# A minibinder against Dictyostelium transmembrane protein 256 homolog

The starting design is a 70-residue minibinder that lays two helices against its target, the transmembrane protein 256 homolog from Dictyostelium. All structures and binding outcomes here are computed, and none has been tested by experiment.

Target sequence: MNELWWKIGGISACSAIISGAYGGHGLKKKVTDVARQDIWKTAQQYHLYHSFALFLVPFSTQQNIVGPMFLTGILLFSGSLYNLSLTNRKIGVSPIGGFLFMAGWVILGMTLDKSLFLRN

Starting binder: VKFQIIQLKIIEKTLKSILKEVKELLKRSTNREQTRKLRYLAIIIEIMLFLVQQHIQQLEENDGTFDDAF

The predicted pose of the binder on its target:
């Protein structure tokens, strides 16, 4: 059960690495606008940061809150920015994803499950 | 840019707080398996912290440009 967010984090990290590889070569064949290339880079950086955040979720007492917040944040923030980079069409949901990331980090920092490491 | 820096600073602060707690637990750990898990977590957090700090520095060095990617 607590393995779920570890597995999701691994899948997300793998896809973030693939997206980075694409941004360095394949994207530049389709998108010559440097500003749109930079949007892809931002999306990939936050995708990877929050993939690592998903690896931290199993250490939280609030996994059922922070896990979905980070995953949804990846989809809304990085997903919408990847789309903007490729299609130059704004979906407009990235601020919601950014809020989810910020709230998720604050909650994660407040909810470390010390019982995983301590004895009574 | 300002919004990105704020987000990254929140992440940095959270990572530093978690790292501090992990290091305190490492000082008290007597179990080999527990020590290994805590050390592994500390290494991951330190790597993330380095990446976030480099990203903040990069954004601050580009002062005067607005990167409001949506």
């Amino acid at each position: 059960m607590n393995e779920l967010w570890w597995k999701i984090g691994g899948i997300s990290a793998c896809s973030a690495i693939i997206s980075g590889a694409y941004g360095g070569h394949g994207l530049k064949k389709k998108v010559t606008d440097v500003a749109r290339q930079d949007i892809w880079k931002t999306a990939q950086q936050y995708h990877l940061y929050h993939s690592f955040a998903l690896f931290l979720v199993p250490f939280s007492t609030q996994q059922n809150i922070v896990g979905p917040m980070f995953l949804t944040g990846i989809l809304l923030f990085s997903g919408s920015l990847y789309n903007l980079s490729l299609t130059n069409r704004k979906i407009g949901v990235s601020p919601i994803g950014g809020f989810l990331f910020m709230a998720g980090w604050v909650i994660l920092g407040m909810t470390l499950d010390k019982s995983l490491f301590l004895r009574n | 840019v300002k919004f990105q820096i704020i987000q990254l600073k929140i992440i940095e602060k959270t990572l530093k707080s978690i790292l501090k707690e992990v290091k305190e637990l490492l000082k008290r750990s007597t179990n080999r398996e527990q020590t290994r898990k805590l050390r592994y977590l500390a290494i991951i957090i330190e790597i993330m912290l380095f990446l976030v700090q480099q990203h903040i520095q990069q954004l601050e060095e580009n002062d005067g440009t607005f990167d409001d990617a949506f």

The binder's first helix runs across the target's Tyr46, Met102 and Trp105 and on to Leu112 and Lys114. Its second helix returns past the target's Phe117, Phe59, Phe52 and Tyr49. Each mutant is built on the best binder so far, the incumbent, and compared with it.

## Along the two helices

Problem: The binder's Thr14 to Ile, Leu41 to Met and Leu51 to Tyr come together. On the target, Thr14 packs against Trp105 and hydrogen-bonds to its backbone, Leu41 meets Phe59 and Phe117, and Leu51 grazes Tyr49. Is the mutant predicted to bind more tightly or more loosely?

Solution: Neither, so the starting design stays. Ile14 gives up the hydrogen bond but adds the target's Val106, Met41 trades the target's Phe117 for Leu112, and Tyr51 remains peripheral. Gains and losses may cancel.

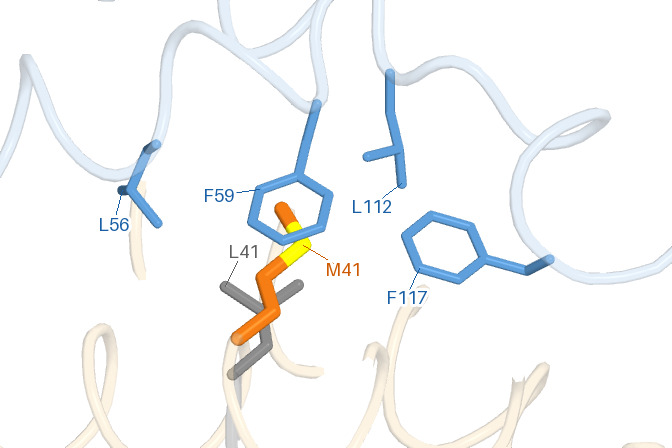
Leu41 to Met beside the target's Phe59, Leu112 and Phe117, with the old side chain gray, the new one orange and target residues blue. Each close-up shows one of several predicted models, with close polar atoms joined by dashes; the text follows the consensus of the predictions, so the two can differ.

Problem: Take Gln34 to Lys and Leu41 to Lys. Both original residues touch the target's Phe117, Gln34 also bonding to its backbone and Leu41 also reaching Phe59. Can this mutant out-bind the incumbent in the model?

Solution: No, it falls short, and its position on the target becomes uncertain. Burying a charge between aromatic rings at position 41 is probably costly, though Lys34 may contribute.

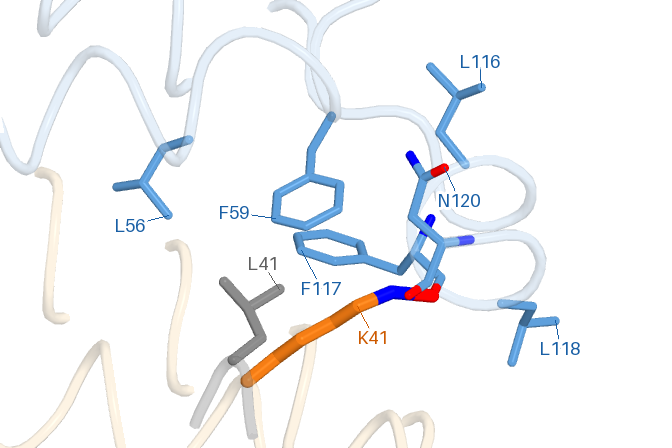
Leu41 to Lys near the target's Leu56, Phe59 and Phe117.

Problem: The binder's Ile11 rests on the target's Trp105. Would Ile11 to Met be expected to hurt the grip?

Solution: No, predicted binding improves, and this becomes the incumbent. Met11 keeps the target's Trp105 and adds Tyr49 and His50. A longer, flexible side chain seems to span these rings better than branched isoleucine.

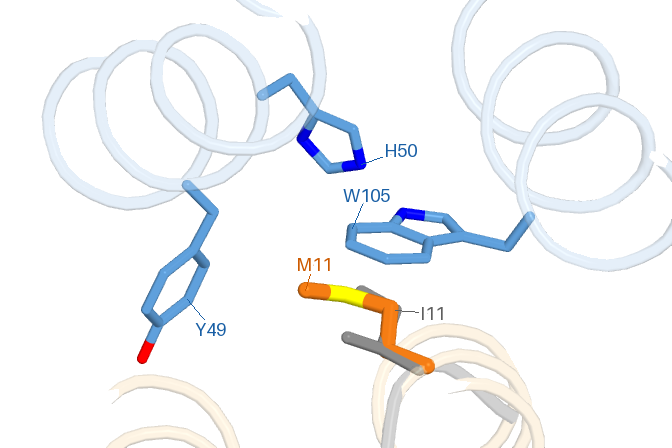
Ile11 to Met among the target's Tyr49, His50 and Trp105.

Problem: Consider Phe3 to Ile, Gln34 to Met and Met48 to Gln. Phe3 now covers the target's Pro95, Gly98 and Met102, and Met48 its Phe52. Gln34 bonds to the backbone of the target's Phe117 and Leu118 and touches Asn120. Is predicted binding tighter or looser?

Solution: Looser. Ile3 finds no lasting contact, Met34 touches the target's Phe117 without the hydrogen bonds, and Gln48 brings a polar group against its Phe52. Any of the three could be responsible.

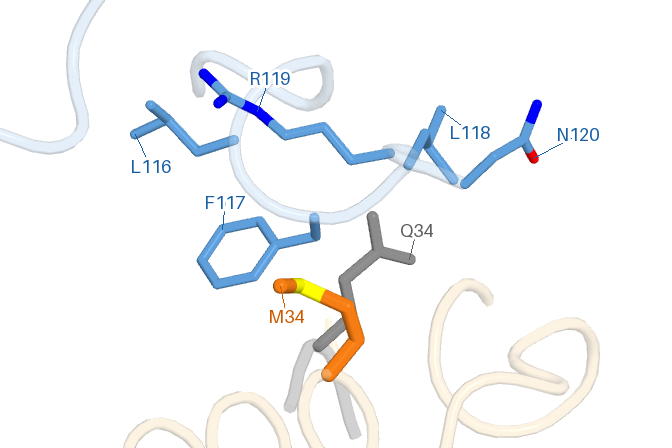
Gln34 to Met beside the target's Phe117, Leu118 and Asn120.

Problem: Gln7 lies against the target's Tyr46 and Met102, and Leu15 against its Trp105. Can Gln7 to Val with Leu15 to Tyr bind better in the model?

Solution: No, it ties, and the incumbent stays. Both new residues keep the same partners, apparently offering nothing extra, while a few contacts elsewhere slip.

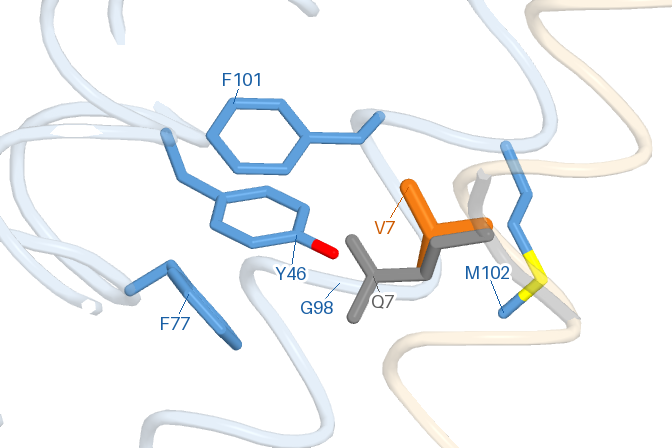
Gln7 to Val near the target's Tyr46, Phe101 and Met102.

Problem: Now combine Phe3 to His, Met11 to Gln and Leu38 to Tyr. On the target, Phe3 touches Pro95, Gly98 and Met102, Met11 touches Tyr49, His50 and Trp105, and Leu38 touches Phe117. Would predicted binding suffer?

Solution: Yes, severely, and the model cannot place the binder reliably. Three greasy contacts become more polar at once. Losing Met11 is a plausible cause, but it is not isolated here.

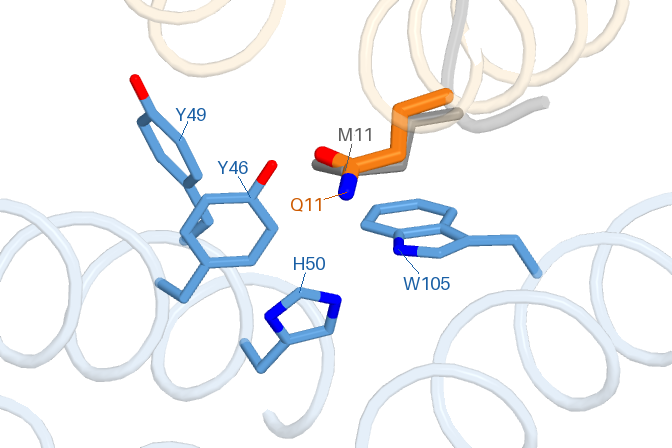
Met11 to Gln among the target's Tyr49, His50 and Trp105.

Problem: Phe3 to Arg comes with Leu25 to Ile and Leu41 to Val. Phe3 covers the same target patch around Gly98, both leucines meet the target's Phe117, and Leu41 also meets its Phe59. Should we expect tighter or looser binding?

Solution: Looser. Arg3 only brushes the target's Pro95. Ile25 keeps the target's Phe117, but the shorter Val41 reaches only Phe59. Reduced nonpolar packing is a likely explanation.

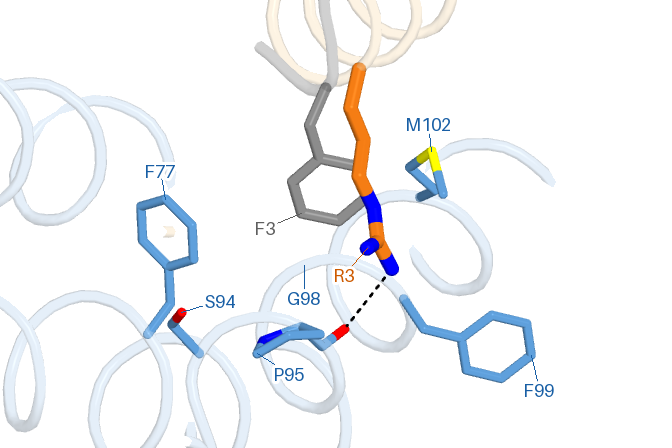
Phe3 to Arg near the target's Pro95, Gly98 and Met102.

## The binder's tail and the Leu112 patch of the target

Problem: The changes are Glu21 to Ile, Lys37 to Glu and Ala69 to Phe. Glu21 touches the target's Leu112, Lys37 skims its Asn120, and Ala69, in the tail, has no regular partner. Can the mutant beat the incumbent's predicted binding?

Solution: Yes, it can, and all three changes carry forward. Phe69 settles against the target's Ile39, Thr42, Phe77 and Leu81, with a backbone hydrogen bond to Ser94. Ile21 packs against the target's Leu112, Lys114 and Phe117, while Glu37 stays marginal and Phe3 loses its contacts. The two new hydrophobic anchors probably explain the gain, in unknown shares.

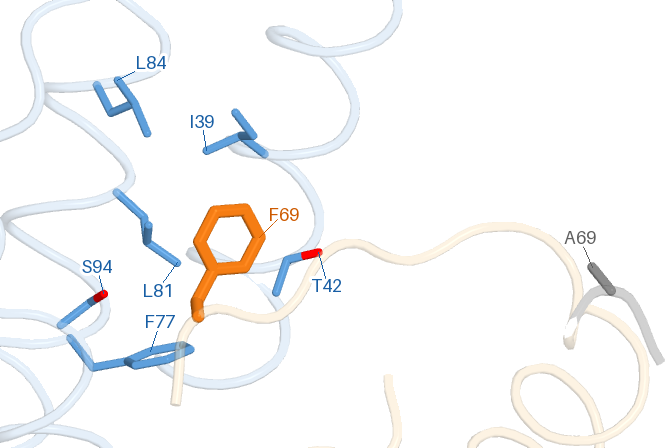
Ala69 to Phe by the target's Ile39, Thr42, Phe77 and Leu81, with the old binder laid onto the new pose.

Problem: Ile21 and Phe69 hold the contacts just described, and Leu51 grazes the target's Tyr49. Would Ile21 to Arg, Leu51 to Phe and Phe69 to Val weaken the modelled grip?

Solution: Yes, greatly, and the binder shifts. Val69 loses the tail's patch, and Phe51 remains peripheral. Arg21 keeps the target's Phe117 and bonds to its Gly109 backbone, but leaves Leu112 and Lys114. One hydrogen bond seems poor compensation for so much packing.

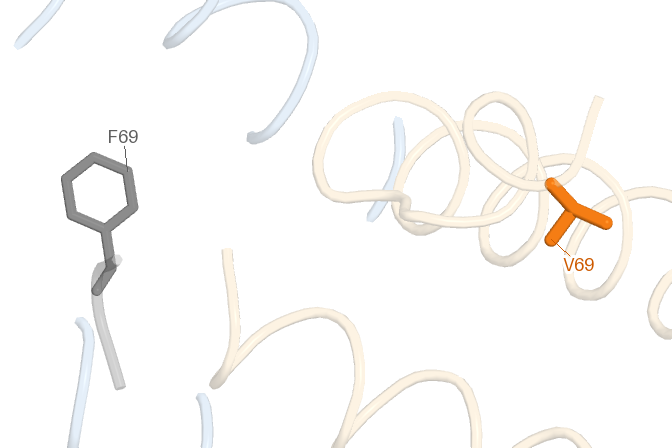
Phe69 to Val, with the old binder laid onto the new pose and no target residue near enough to draw.

## Around the target's His50 and Trp105

Problem: Take Gln7 to His and Leu51 to Asp. Gln7 now packs against the target's Phe101 and Met102 and hydrogen-bonds to its His50 and Met102 backbone. Leu51 still grazes the target's Tyr49. Is the prediction tighter or looser?

Solution: Tighter, and both changes join the incumbent. His7 keeps the target's Phe101, Met102 and the His50 bond, and adds Tyr46. A ring that can hydrogen-bond seems suited to this aromatic, partly polar site. Asp51 hardly meets the target, though it may still contribute.

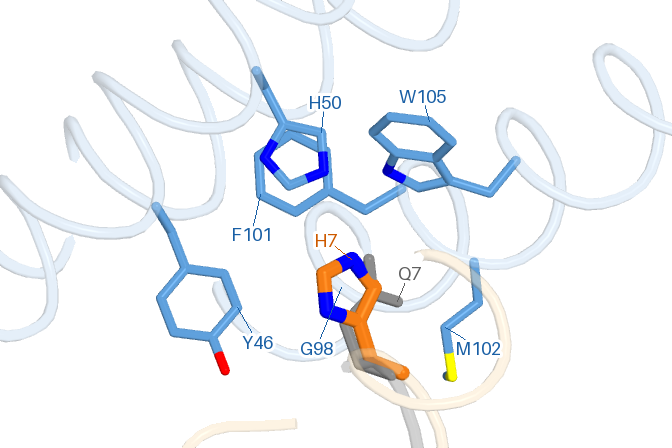
Gln7 to His among the target's Tyr46, His50, Phe101 and Met102.

Problem: His7 sits as just described, and Ile10 touches the target's Met102, Trp105 and Val106. Can His7 to Met with Ile10 to Val give stronger predicted binding?

Solution: No, it falls short. Met7 loses the target's Phe101 and the bond to His50, and Val10 no longer reaches its Met102. Either loss could matter.

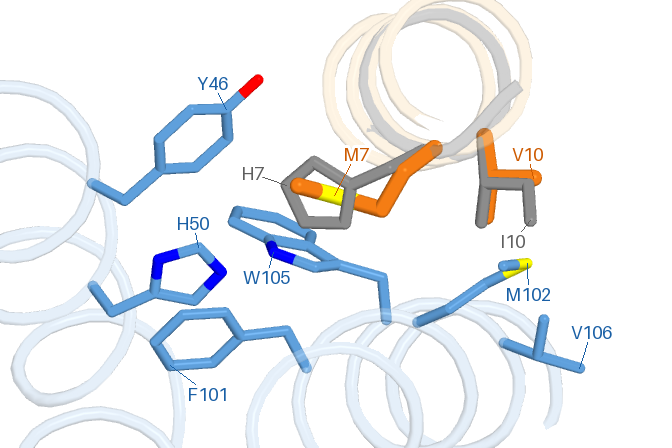
His7 to Met and Ile10 to Val near the target's His50, Phe101, Met102 and Trp105.

Problem: The binder's Met48 lies against the target's Tyr49, Phe52 and Trp105. Would Met48 to Leu hurt?

Solution: No, predicted binding holds steady, and Met48 stays. Leu48 keeps the target's Tyr49 and Phe52 but misses Trp105, suggesting that this particular contact is dispensable.

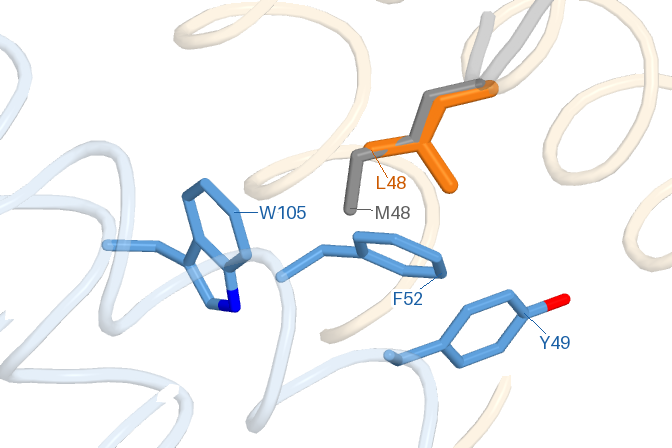
Met48 to Leu beside the target's Tyr49, Phe52 and Trp105.

## The Phe117 end and the middle of the interface

Problem: The binder's Ile21 packs against the target's Leu112, Lys114 and Phe117. Is Ile21 to Gln predicted to be tighter or looser?

Solution: Much looser. Gln21 loses the target's Phe117, and farther along the helix Ile10 loses the target's Trp105 and Val106. This lone change suggests that a hydrophobic residue at 21 helps seat the whole helix.

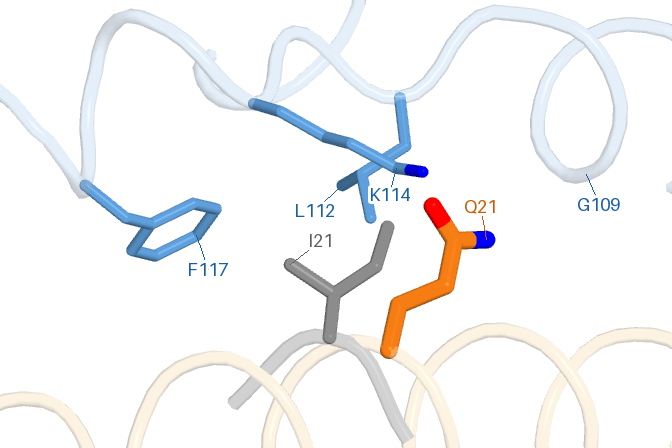
Ile21 to Gln near the target's Leu112, Lys114 and Phe117.

Problem: Combine Ile10 to Val, Leu41 to Ala and Asp67 to Pro. On the target, Ile10 touches Met102, Trp105 and Val106, and Leu41 touches Phe59 and Phe117. Asp67 has no lasting partner. Can this out-bind the incumbent in the model?

Solution: No, it is weaker. Val10 again misses the target's Met102, and neither Ala41 nor Pro67 holds a contact. Shorter side chains probably leave gaps, although proline might also disturb the tail.

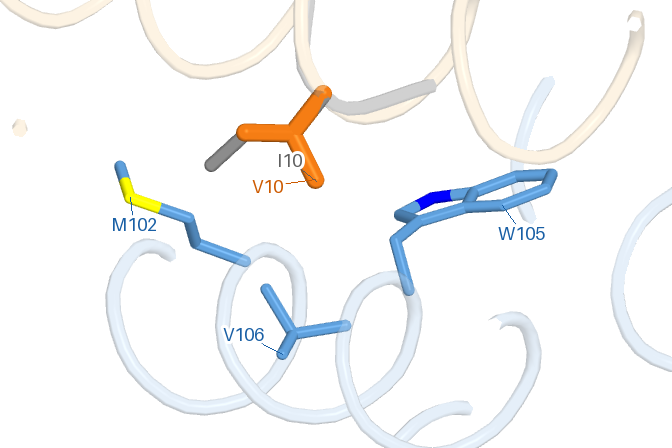
Ile10 to Val beside the target's Met102, Trp105 and Val106.

Problem: The binder's Glu37 only skims the target's Asn120. Would Glu37 to Asp loosen the predicted grip?

Solution: No, it holds steady, and Glu37 stays. Asp37 keeps the charge and drops a contact that was probably worth little.

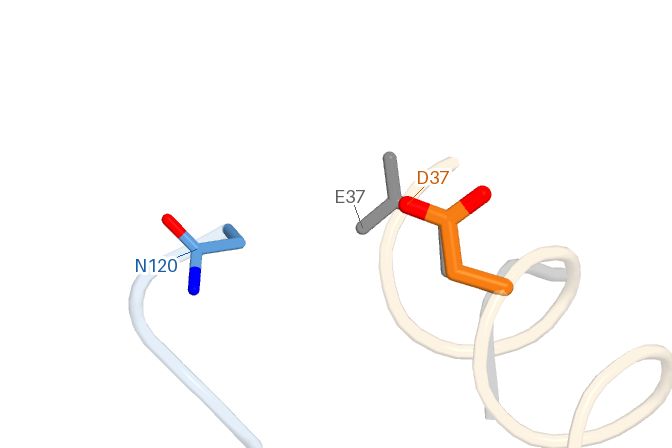
Glu37 to Asp near the target's Asn120.

Problem: Pair His7 to Met with Leu38 to Ala. His7 bonds to the target's His50 amid Tyr46, Phe101 and Met102, while Leu38 now only brushes its Phe117. Is modelled binding tighter or looser?

Solution: Far looser. Met7 keeps the packing and adds the target's Phe77, but loses the hydrogen bond. Ala38 makes no lasting contact, and Ile10 slips off the target's Trp105 and Val106. Extra packing at 7 does not appear to make up for these losses.

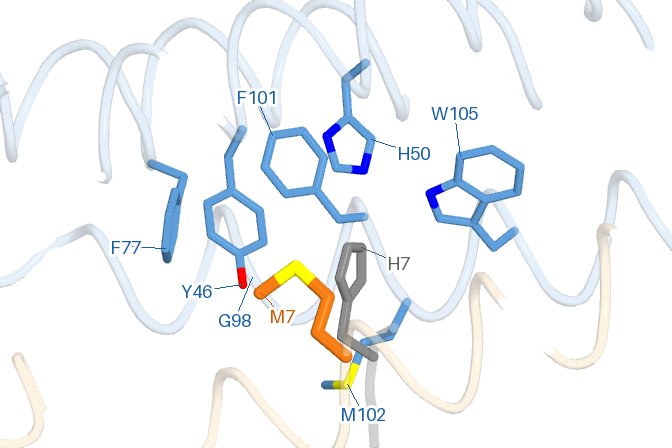
His7 to Met among the target's Tyr46, His50, Phe77 and Phe101.

Problem: His7, with those same partners, changes to Met alongside Tyr40 to Phe, a position with no regular target contact. Can this pair improve predicted binding?

Solution: No, it falls far short. Met7 retains the packing without the bond to the target's His50, and Phe40 stays off the interface. Every Met7 mutant loses that bond and fares worse, which suggests it matters. Still, each carries a second change, and the contacts do not explain the differing severity.

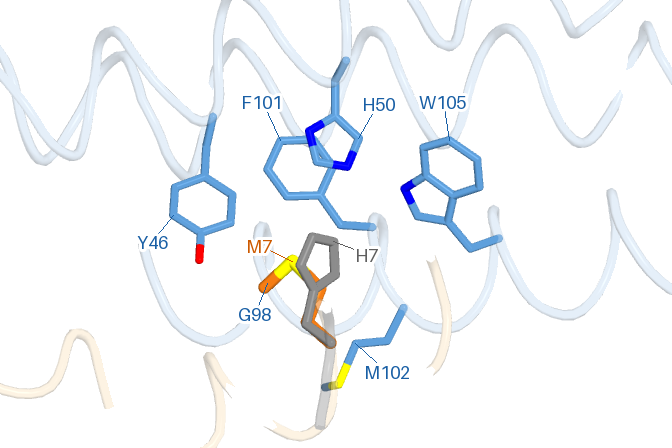
His7 to Met near the target's Tyr46, His50, Phe101 and Met102.

Problem: Take His7 to Gly, Thr14 to Tyr and Leu15 to Trp. His7 occupies its site by the target's His50. Thr14 bonds to the target's Trp105 backbone and packs against Trp105, Leu108 and Gly109, and Leu15 also touches that tryptophan. Would the expected grip suffer?

Solution: Yes, badly, and no dependable placement emerges. Glycine removes the ring at 7 and may destabilize the helix, while two large aromatics probably crowd the target's surface.

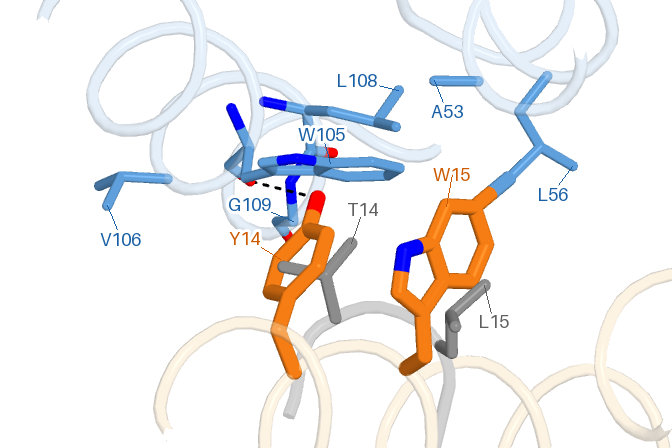
Thr14 to Tyr and Leu15 to Trp near the target's Trp105, Leu108 and Gly109.

## What the target asks of a binder

The best design carries Gln7 to His, Ile11 to Met, Glu21 to Ile, Lys37 to Glu, Leu51 to Asp and Ala69 to Phe. It is predicted to bind far better than the start, with a confidently modelled interface.

Final binder: VKFQIIHLKIMEKTLKSILKIVKELLKRSTNREQTRELRYLAIIIEIMLFDVQQHIQQLEENDGTFDDFF

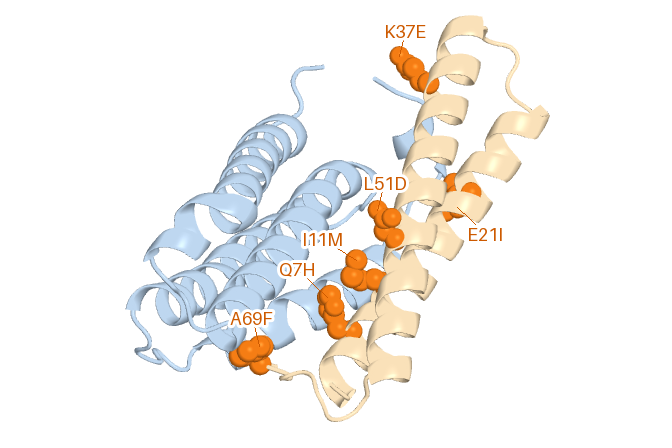
The final complex, with the target pale blue, the binder pale orange and side chains that differ from the start as orange spheres.

The predictions favor hydrophobic packing spread along this target, with a few well-placed hydrogen bonds. The clearest evidence comes from single changes: a long, flexible Met11 between the target's Tyr49 and Trp105, and a nonpolar Ile21 against its Leu112, Lys114 and Phe117.

Combined changes point to His7, which packs among aromatics while bonding to the target's His50, and to a large aromatic at 69 against the target's Phe77 and Leu81. They also favor keeping Ile10, a compact residue at 14, a hydrogen-bonding Gln34 and a side chain of leucine's or methionine's size at 41. Position 48 accepts Met or Leu, and the peripheral position 37 accepts either acid.

The predictions argue against polar replacements for Ile21. More tentatively, they discourage charge or short side chains at 41, shrinking 10 or 69, giving up the hydrogen bond of His7, and crowding 14 and 15 with large rings together.